The target is an Lcl C-terminal domain-containing protein from bacteria.

Target sequence: MSSTDTLQQIRFTQTHGGVLTVIDATTGLEWSAQPVARNVSHQDAAIACAGLQLGGHHDWRLPTRQELLSLVDLTRHAPAIDTDAFPNFPSQWFWTSDLCAWSPASAWGVYFGSGDVYDLPRDGGGFALAVRRAGQ

Starting nanobody, numbered sequentially along its chain: QVKLEESGGGLVQAGGSLRLSCAASGSTDSIFAMGWFRQAPGKEREFVADIMLRHDRTYYADSVKGRFTIYRDNYKNTVYLQMNSLKPEDTAVYYCNAKIRTGPDEYWGQGTQVTVSS

This is the structural model for those sequences.
Amino acid sequence: MSSTDTLQQIRFTQTHGGVLTVIDATTGLEWSAQPVARNVSHQDAAIACAGLQLGGHHDWRLPTRQELLSLVDLTRHAPAIDTDAFPNFPSQWFWTSDLCAWSPASAWGVYFGSGDVYDLPRDGGGFALAVRRAGQ
Amino acid sequence: QVKLEESGGGLVQAGGSLRLSCAASGSTDSIFAMGWFRQAPGKEREFVADIMLRHDRTYYADSVKGRFTIYRDNYKNTVYLQMNSLKPEDTAVYYCNAKIRTGPDEYWGQGTQVTVSS
């Protein structure tokens, strides 16, 4: 190993051969490596995260808008995320736990094609990625 | 539902230009992004460019940056792809794509052939 390799910092650590979770050293968060629900209502997205037992953990939840945006990599597009850490990540809407303040029938979503944020009707469809505090 | 109709494809010499058009019709109120993908024979469909309709922010594949420009007209339901400095490797069927806010569903046009000869 060269001396430059010892100075590198690794942000994302894949667990279980990269098939279960990803730990983000920058935020202290742990993420499901894949969507846990696809094309579901906002409520069903939250239910899917809350019921998840991935990696032996029971404290999974739908991410906040700020948490999900922390995964957005604006140097990439379609998808706007580190695909070495999150392989085969879909360029789709992902629900956040944040409701839209001026439209309670809507919740915020992140579009991982571009990293843009939009208010979406809660009874529409979106994907869910689950998050927890790493090391708990 | 959304229907997409592409036009503007054709045969052009290397170094030339073409402009593709994509008109969306039907239930267009929920469209938040429109763009272009292309597929060469024997290859997988690849992203070319898209535009986010709320703020007109545009994104490009590295292979087309500086040569291709995506934009829309004042009516919001038609997007264009201006393709300049065309190369033989740009030869493909170009597909218009539209994404909607109400789910992961997306819509595709029938495709328009672009052929760039040397």

All structures and binding outcomes here come from computer prediction, and none has been measured in an experiment.

## Variant 1: positions 50, 101 and 104

What happens if the nanobody's aspartate 50 goes to serine, arginine 101 to tyrosine and proline 104 to threonine?

Prediction: The variant binds far worse than its parent, the starting design. In the parent, CDR2's Asp50 hydrogen-bonds to the target's His77. In CDR3, Arg101 bonds to the backbone of target Asp119 and lies against Leu120, while Pro104 rests on target Asn39 and Phe127. The variant has no reliable placement, and any of these edits could be responsible.

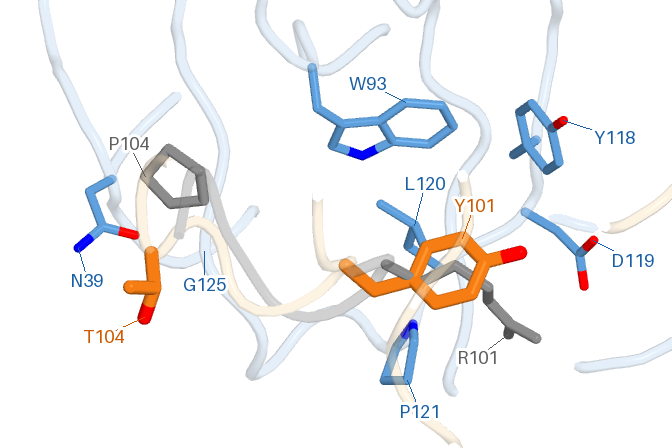
Arginine 101 to tyrosine and proline 104 to threonine near target Asn39, Asp119 and Leu120, with old side chains gray, new ones orange and target residues blue. Here and below, any dashes link polar atoms that lie close in one sampled model; only those that persist from model to model count as bonds in the text.

## Variant 2: position 54

How does arginine 54 to proline, in CDR2, fare?

Prediction: Binding is far worse, with no dependable pose. The parent's Arg54 lays its long side chain against the target's Tyr118. Proline lacks that reach and constrains the backbone, so it may both remove the contact and distort the loop.

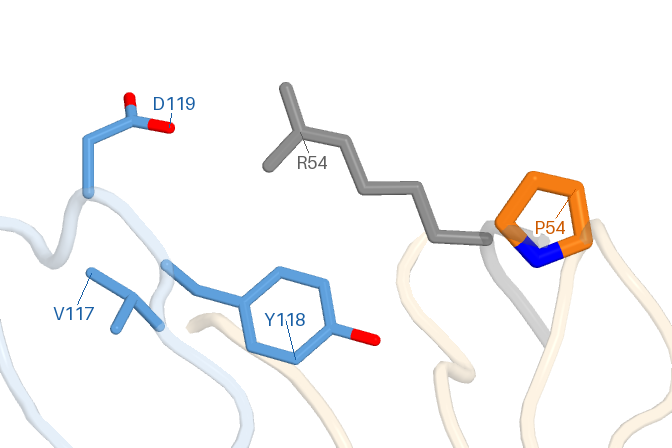
Arginine 54 to proline beside target Val117, Tyr118 and Asp119.

## Variant 3: positions 32, 54 and 103

What about phenylalanine 32 to tyrosine, arginine 54 to glutamate and glycine 103 to threonine?

Prediction: This variant also binds far worse and cannot be placed with confidence. CDR1's Phe32 normally sits against the target's aromatic Trp93, Tyr111 and Tyr118, while Gly103 only grazes the target. An added hydroxyl might crowd that cluster, or Glu54 might be repelled by target Asp119, but the effects cannot be separated.

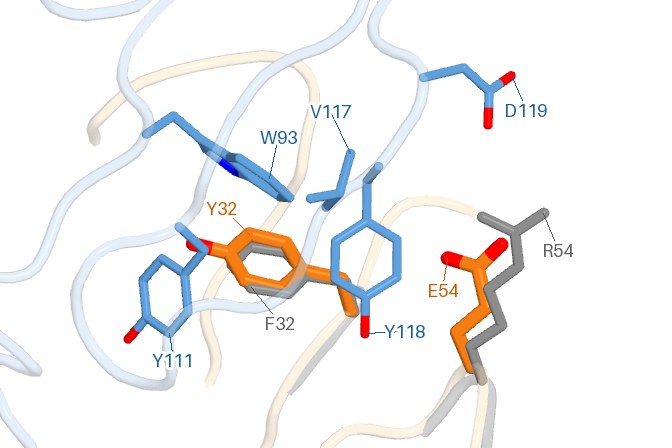
Phenylalanine 32 to tyrosine and arginine 54 to glutamate, overlaid on the parent's pose near target Trp93, Tyr111 and Tyr118.

## Variant 4: positions 32, 52 and 55

What follows from phenylalanine 32 to valine, methionine 52 to leucine and histidine 55 to glycine?

Prediction: Far worse binding, and an uncertain pose. In the parent, Met52 touches the target's Ser114 and His55 hydrogen-bonds to its Asp116. Glycine has no side chain for that bond, and valine offers the aromatic cluster much less surface than phenylalanine. Neither explanation is tested alone here.

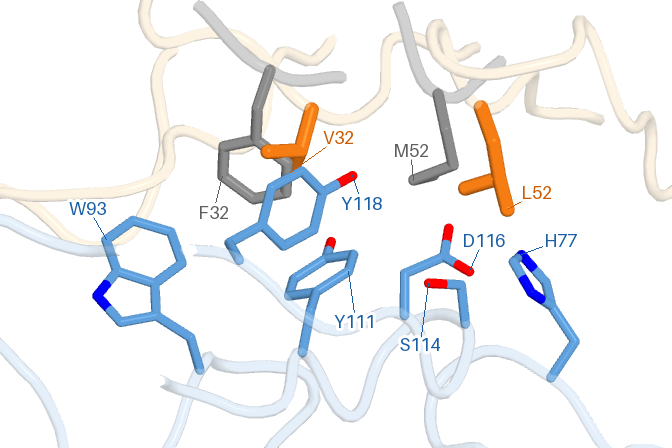
Phenylalanine 32 to valine and methionine 52 to leucine near target Trp93, Tyr111, Ser114 and Tyr118.

## Variant 5: positions 50, 55 and 104

How does the nanobody respond to aspartate 50 to proline, histidine 55 to lysine and proline 104 to lysine?

Prediction: It binds far worse, without settling into a credible pose. Pro50 cannot reproduce the side-chain bond to target His77 and may disturb its own strand. The lysines replace the residues that met target Asp116 and Phe127, and their share in the result is unknown.

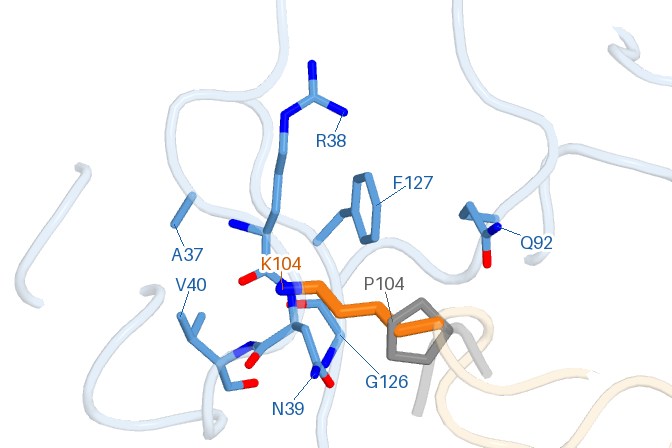
Proline 104 to lysine, overlaid on the parent's pose near target Asn39, Gln92 and Phe127.

## Variant 6: positions 59 and 104

What do tyrosine 59 to glutamate and proline 104 to glutamine do?

Prediction: The pair makes binding far worse and leaves the pose unresolved. CDR2's Tyr59 covers the target's His77 and Ser114 with a flat ring that glutamate cannot imitate. Glutamine puts a longer, polar chain where proline met target Phe127. Either could be costly, and the starting design remains the parent.

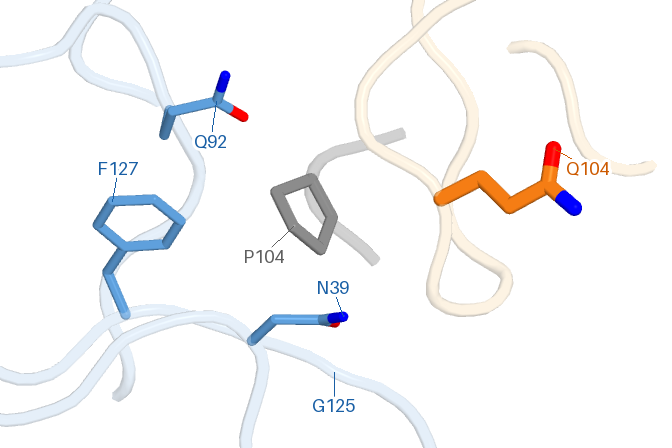
Proline 104 to glutamine, overlaid on the parent's pose near target Asn39 and Phe127.

## Variant 7: positions 33, 100 and 104

What is the effect of alanine 33 to valine, isoleucine 100 to threonine and proline 104 to alanine?

Prediction: The variant binds better and becomes the parent. Val33 brushes the target's Tyr111, where alanine made no lasting contact. Thr100 only grazes target Trp93, losing isoleucine's backbone hydrogen bond, and Ala104 touches target Asn39, Gly125 and Gly126 lightly.

Elsewhere, the nanobody's Met52 gains contact with target Asp116 and Gly103 gains a backbone bond to target Asn39, while Thr102 loses its backbone bond to target Gly125. Removing proline may let CDR3 resettle, but no single edit can be credited.

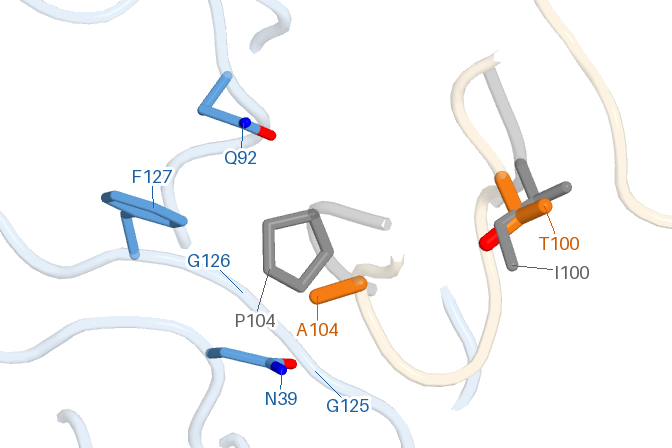
Proline 104 to alanine and isoleucine 100 to threonine near target Asn39, Gly125 and Phe127.

## Variant 8: position 103

What does glycine 103 to histidine do by itself?

Prediction: Binding is better, and the edit is carried forward. His103 gives up glycine's backbone bond to the target's Asn39 and rests on its Gly124. The nanobody's Ala104 now bonds to Asn39 and meets target Phe127, and Thr102 regains its bond to target Gly125, although Arg54 loses one to the backbone of target Val117. A target glycine leaves its backbone exposed, which plausibly gives the ring a place to lie and helps seat CDR3.

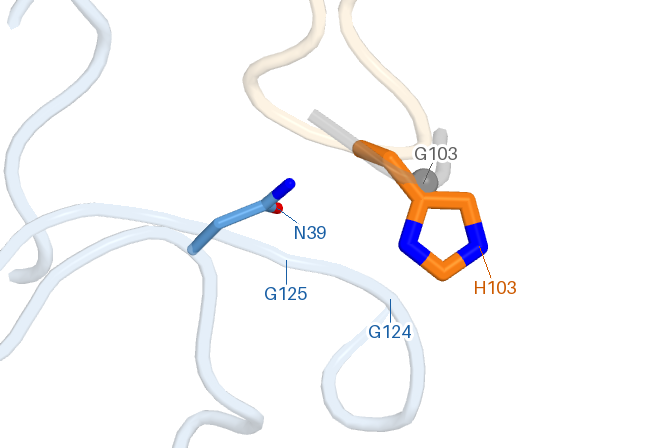
Glycine 103 to histidine beside target Asn39, Gly124 and Gly125.

## Variant 9: position 33

What comes of valine 33 to leucine?

Prediction: The nanobody binds far worse, so Val33 stays. Leucine presses more fully on the target's Tyr111, but the nanobody's Asp50 no longer packs against target His77, His55 loses its bond to target Asp116, and Arg101 leaves target Trp93. The larger side chain probably acts as a wedge, improving its own contact at the expense of others.

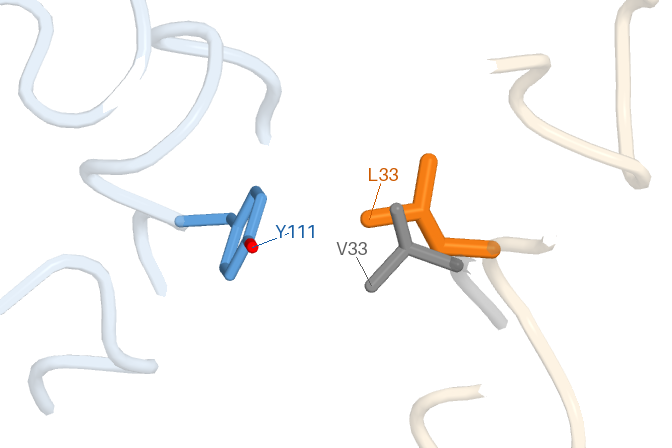
Valine 33 to leucine beside target Tyr111.

## Variant 10: positions 32, 50 and 100

How about phenylalanine 32 to isoleucine, aspartate 50 to threonine and threonine 100 to asparagine?

Prediction: Binding is far worse, and no trustworthy pose emerges. The edits remove the ring that meets target Trp93 and Tyr111 and the carboxylate that bonds to target His77. These seem likelier causes than altering Thr100's light touch on Trp93, though none is isolated.

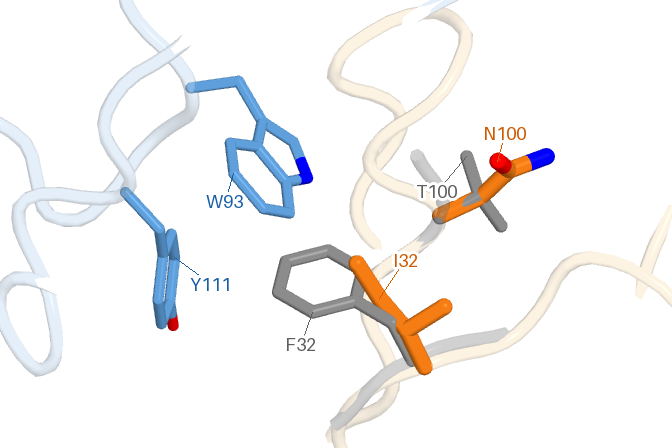
Phenylalanine 32 to isoleucine and threonine 100 to asparagine, overlaid on the parent's pose near target Trp93 and Tyr111.

## Variant 11: positions 100 and 105

What happens with threonine 100 to serine and aspartate 105 to asparagine, both in CDR3?

Prediction: This variant binds worse and is set aside. Serine skims the target's Trp93 much as threonine did. Asn105 keeps only a faint contact with target Asn39 in place of aspartate's hydrogen bond, and His103 comes off target Gly124. The loop seems to loosen, through either edit or both.

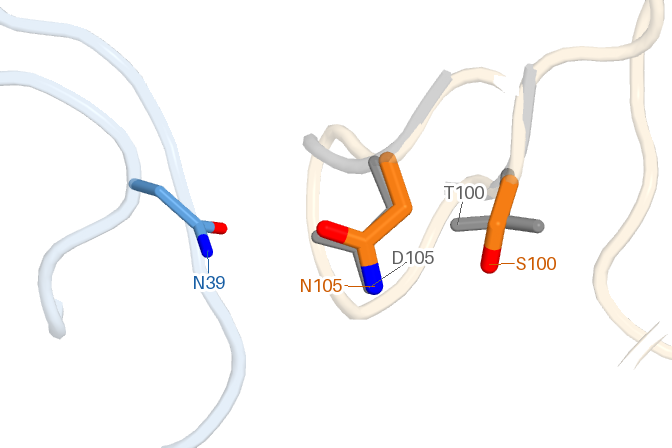
Aspartate 105 to asparagine and threonine 100 to serine, with target Asn39.

## Variant 12: position 32

What does phenylalanine 32 to isoleucine do alone?

Prediction: It makes binding far worse. Isoleucine still meets the target's Trp93, but trades Tyr111 for Tyr118. In CDR3, Arg101 loses contact with target Trp93, His103 with target Gly124, and Ala104 its bond to target Asn39. Being hydrophobic is apparently not enough here, and the flat ring may position the whole interface. This edit could account for variant 10 by itself.

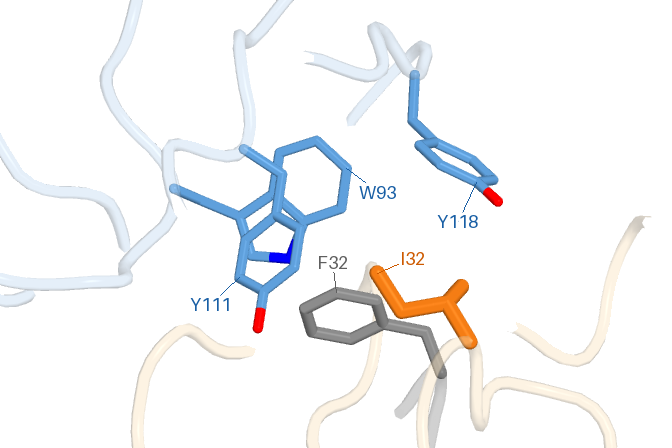
Phenylalanine 32 to isoleucine among target Trp93, Tyr111 and Tyr118.

## Variant 13: positions 32, 52 and 102

What if phenylalanine 32 to isoleucine comes with methionine 52 to histidine and threonine 102 to histidine?

Prediction: The result is far worse binding than the parent's, with no convincing pose. The parent's Met52 lies against target Tyr111, Ser114 and Asp116, and Thr102 rests on target Pro121 while pairing backbones with Gly125. The histidines do not rescue Ile32, and whether they add harm is unclear.

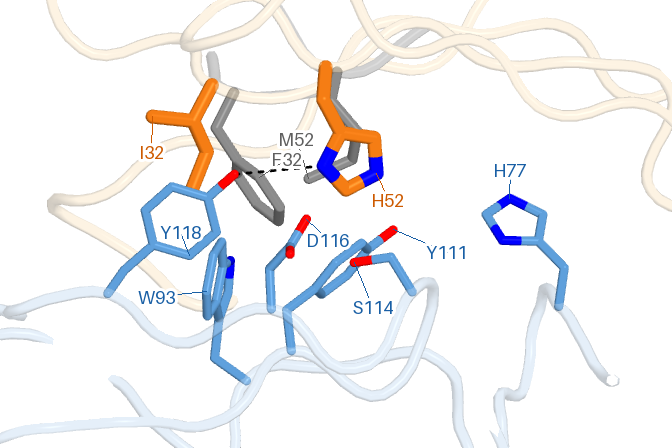
Methionine 52 to histidine and phenylalanine 32 to isoleucine near target Trp93, Tyr111, Ser114 and Asp116.

## Variant 14: positions 59 and 104

How do tyrosine 59 to threonine and alanine 104 to methionine fare?

Prediction: Together they bind far worse, and the placement is unreliable. The parent's Ala104 fits against target Asn39 and Phe127, its backbone bonded to target Asn39 and Gly125. Methionine may be too large for that close approach, but losing Tyr59's ring from target His77 and Ser114 could equally explain the result.

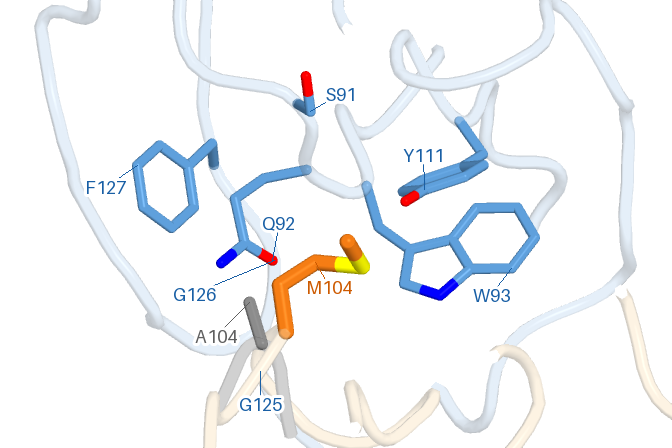
Alanine 104 to methionine, overlaid on the parent's pose near target Trp93, Gly125 and Phe127.

## Variant 15: positions 52, 105 and 106

What follows from methionine 52 to leucine, aspartate 105 to asparagine and glutamate 106 to aspartate?

Prediction: Binding is better, making this the new parent. Asp106 hydrogen-bonds to the target's Gln92, which glutamate only brushed. Asn105 keeps the bond to target Asn39 and adds a backbone bond to Gln92. The nanobody's Lys99 gains a bond to the backbone of target Ser91, and Ala104 shifts its packing from target Asn39 to Gly126.

CDR2 gives ground: Leu52 only skims target Ser114 and Asp116, and His55 loses its bond to Asp116. The polar network in CDR3 may outweigh this. Asn105 also appeared in variant 11, so its value may depend on the accompanying edits.

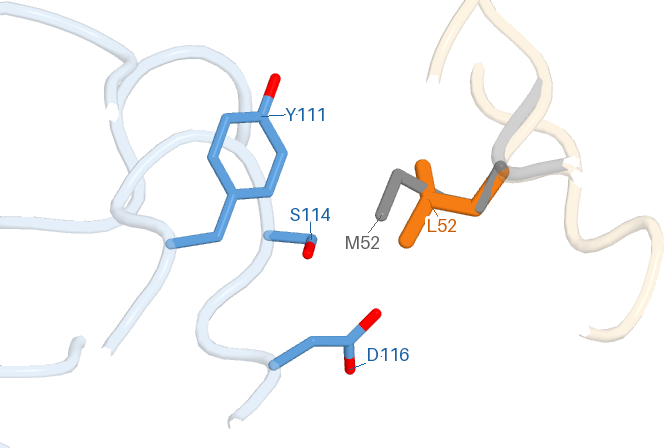
Methionine 52 to leucine near target Tyr111, Ser114 and Asp116.

## Variant 16: positions 55 and 56

What about histidine 55 to aspartate and aspartate 56 to glycine, in CDR2?

Prediction: The variant binds better, and both edits are kept. Neither position touches the target consistently before or after, so the contacts do not explain the gain. Glycine might ease a turn in the loop, but that is conjecture.

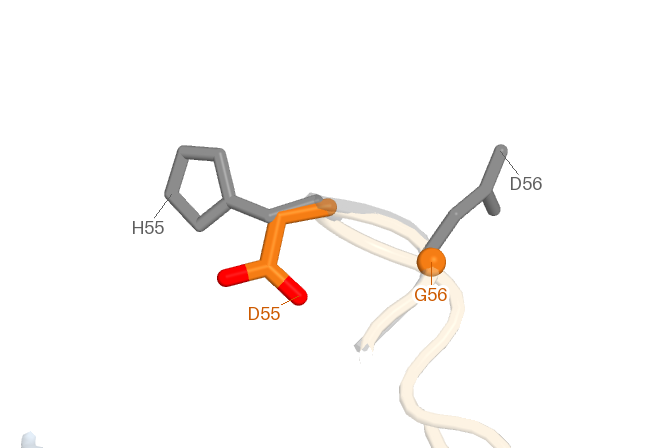
Histidine 55 to aspartate and aspartate 56 to glycine, with no target residue near enough to be drawn.

## The resulting design

Variant 16 is the best overall, combining the edits of variants 7, 8, 15 and 16. It is predicted to bind far better than the starting nanobody, with a confidently modelled interface.

Final sequence: QVKLEESGGGLVQAGGSLRLSCAASGSTDSIFVMGWFRQAPGKEREFVADILLRDGRTYYADSVKGRFTIYRDNYKNTVYLQMNSLKPEDTAVYYCNAKTRTHANDYWGQGTQVTVSS

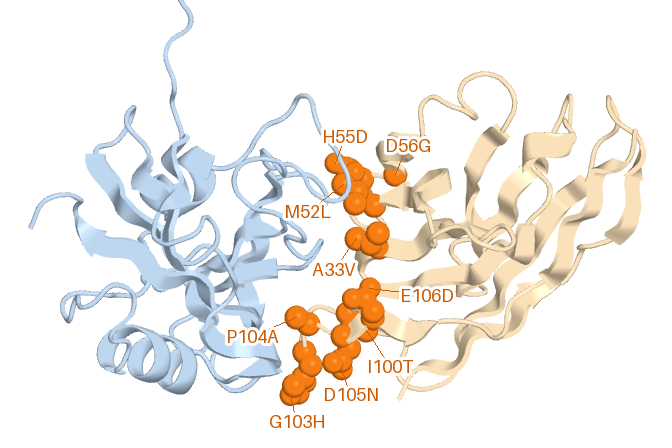
The final complex, with the target pale blue, the nanobody pale orange and side chains that differ from the start as orange spheres.

## What this target wants

The predictions favor phenylalanine at nanobody position 32, against the target's Trp93, Tyr111 and Tyr118, with a small residue such as valine at 33. They favor keeping Arg54 along target Tyr118. The best design also surrounds target His77 with Phe47, Asp50 and Tyr59, and its Arg57 forms a salt bridge with target Asp116, though these are not tested singly.

In CDR3, the predictions favor a close fit rich in backbone hydrogen bonds. Thr100 bonds to target Trp93, and Lys99 and Arg101 reach the target backbone at Ser91 and Asp119. Thr102, the His103 ring and a small Ala104 follow the target's Gly124 and Gly125, while short polar side chains at 105 and 106 engage its Asn39 and Gln92.

The clearest things to avoid are isoleucine at 32, leucine at 33 and proline at 54, each predicted to bind far worse on its own. Replacing Asp50 or Tyr59, or putting a long side chain at 104, also looks unfavorable, but that evidence comes only from combined edits.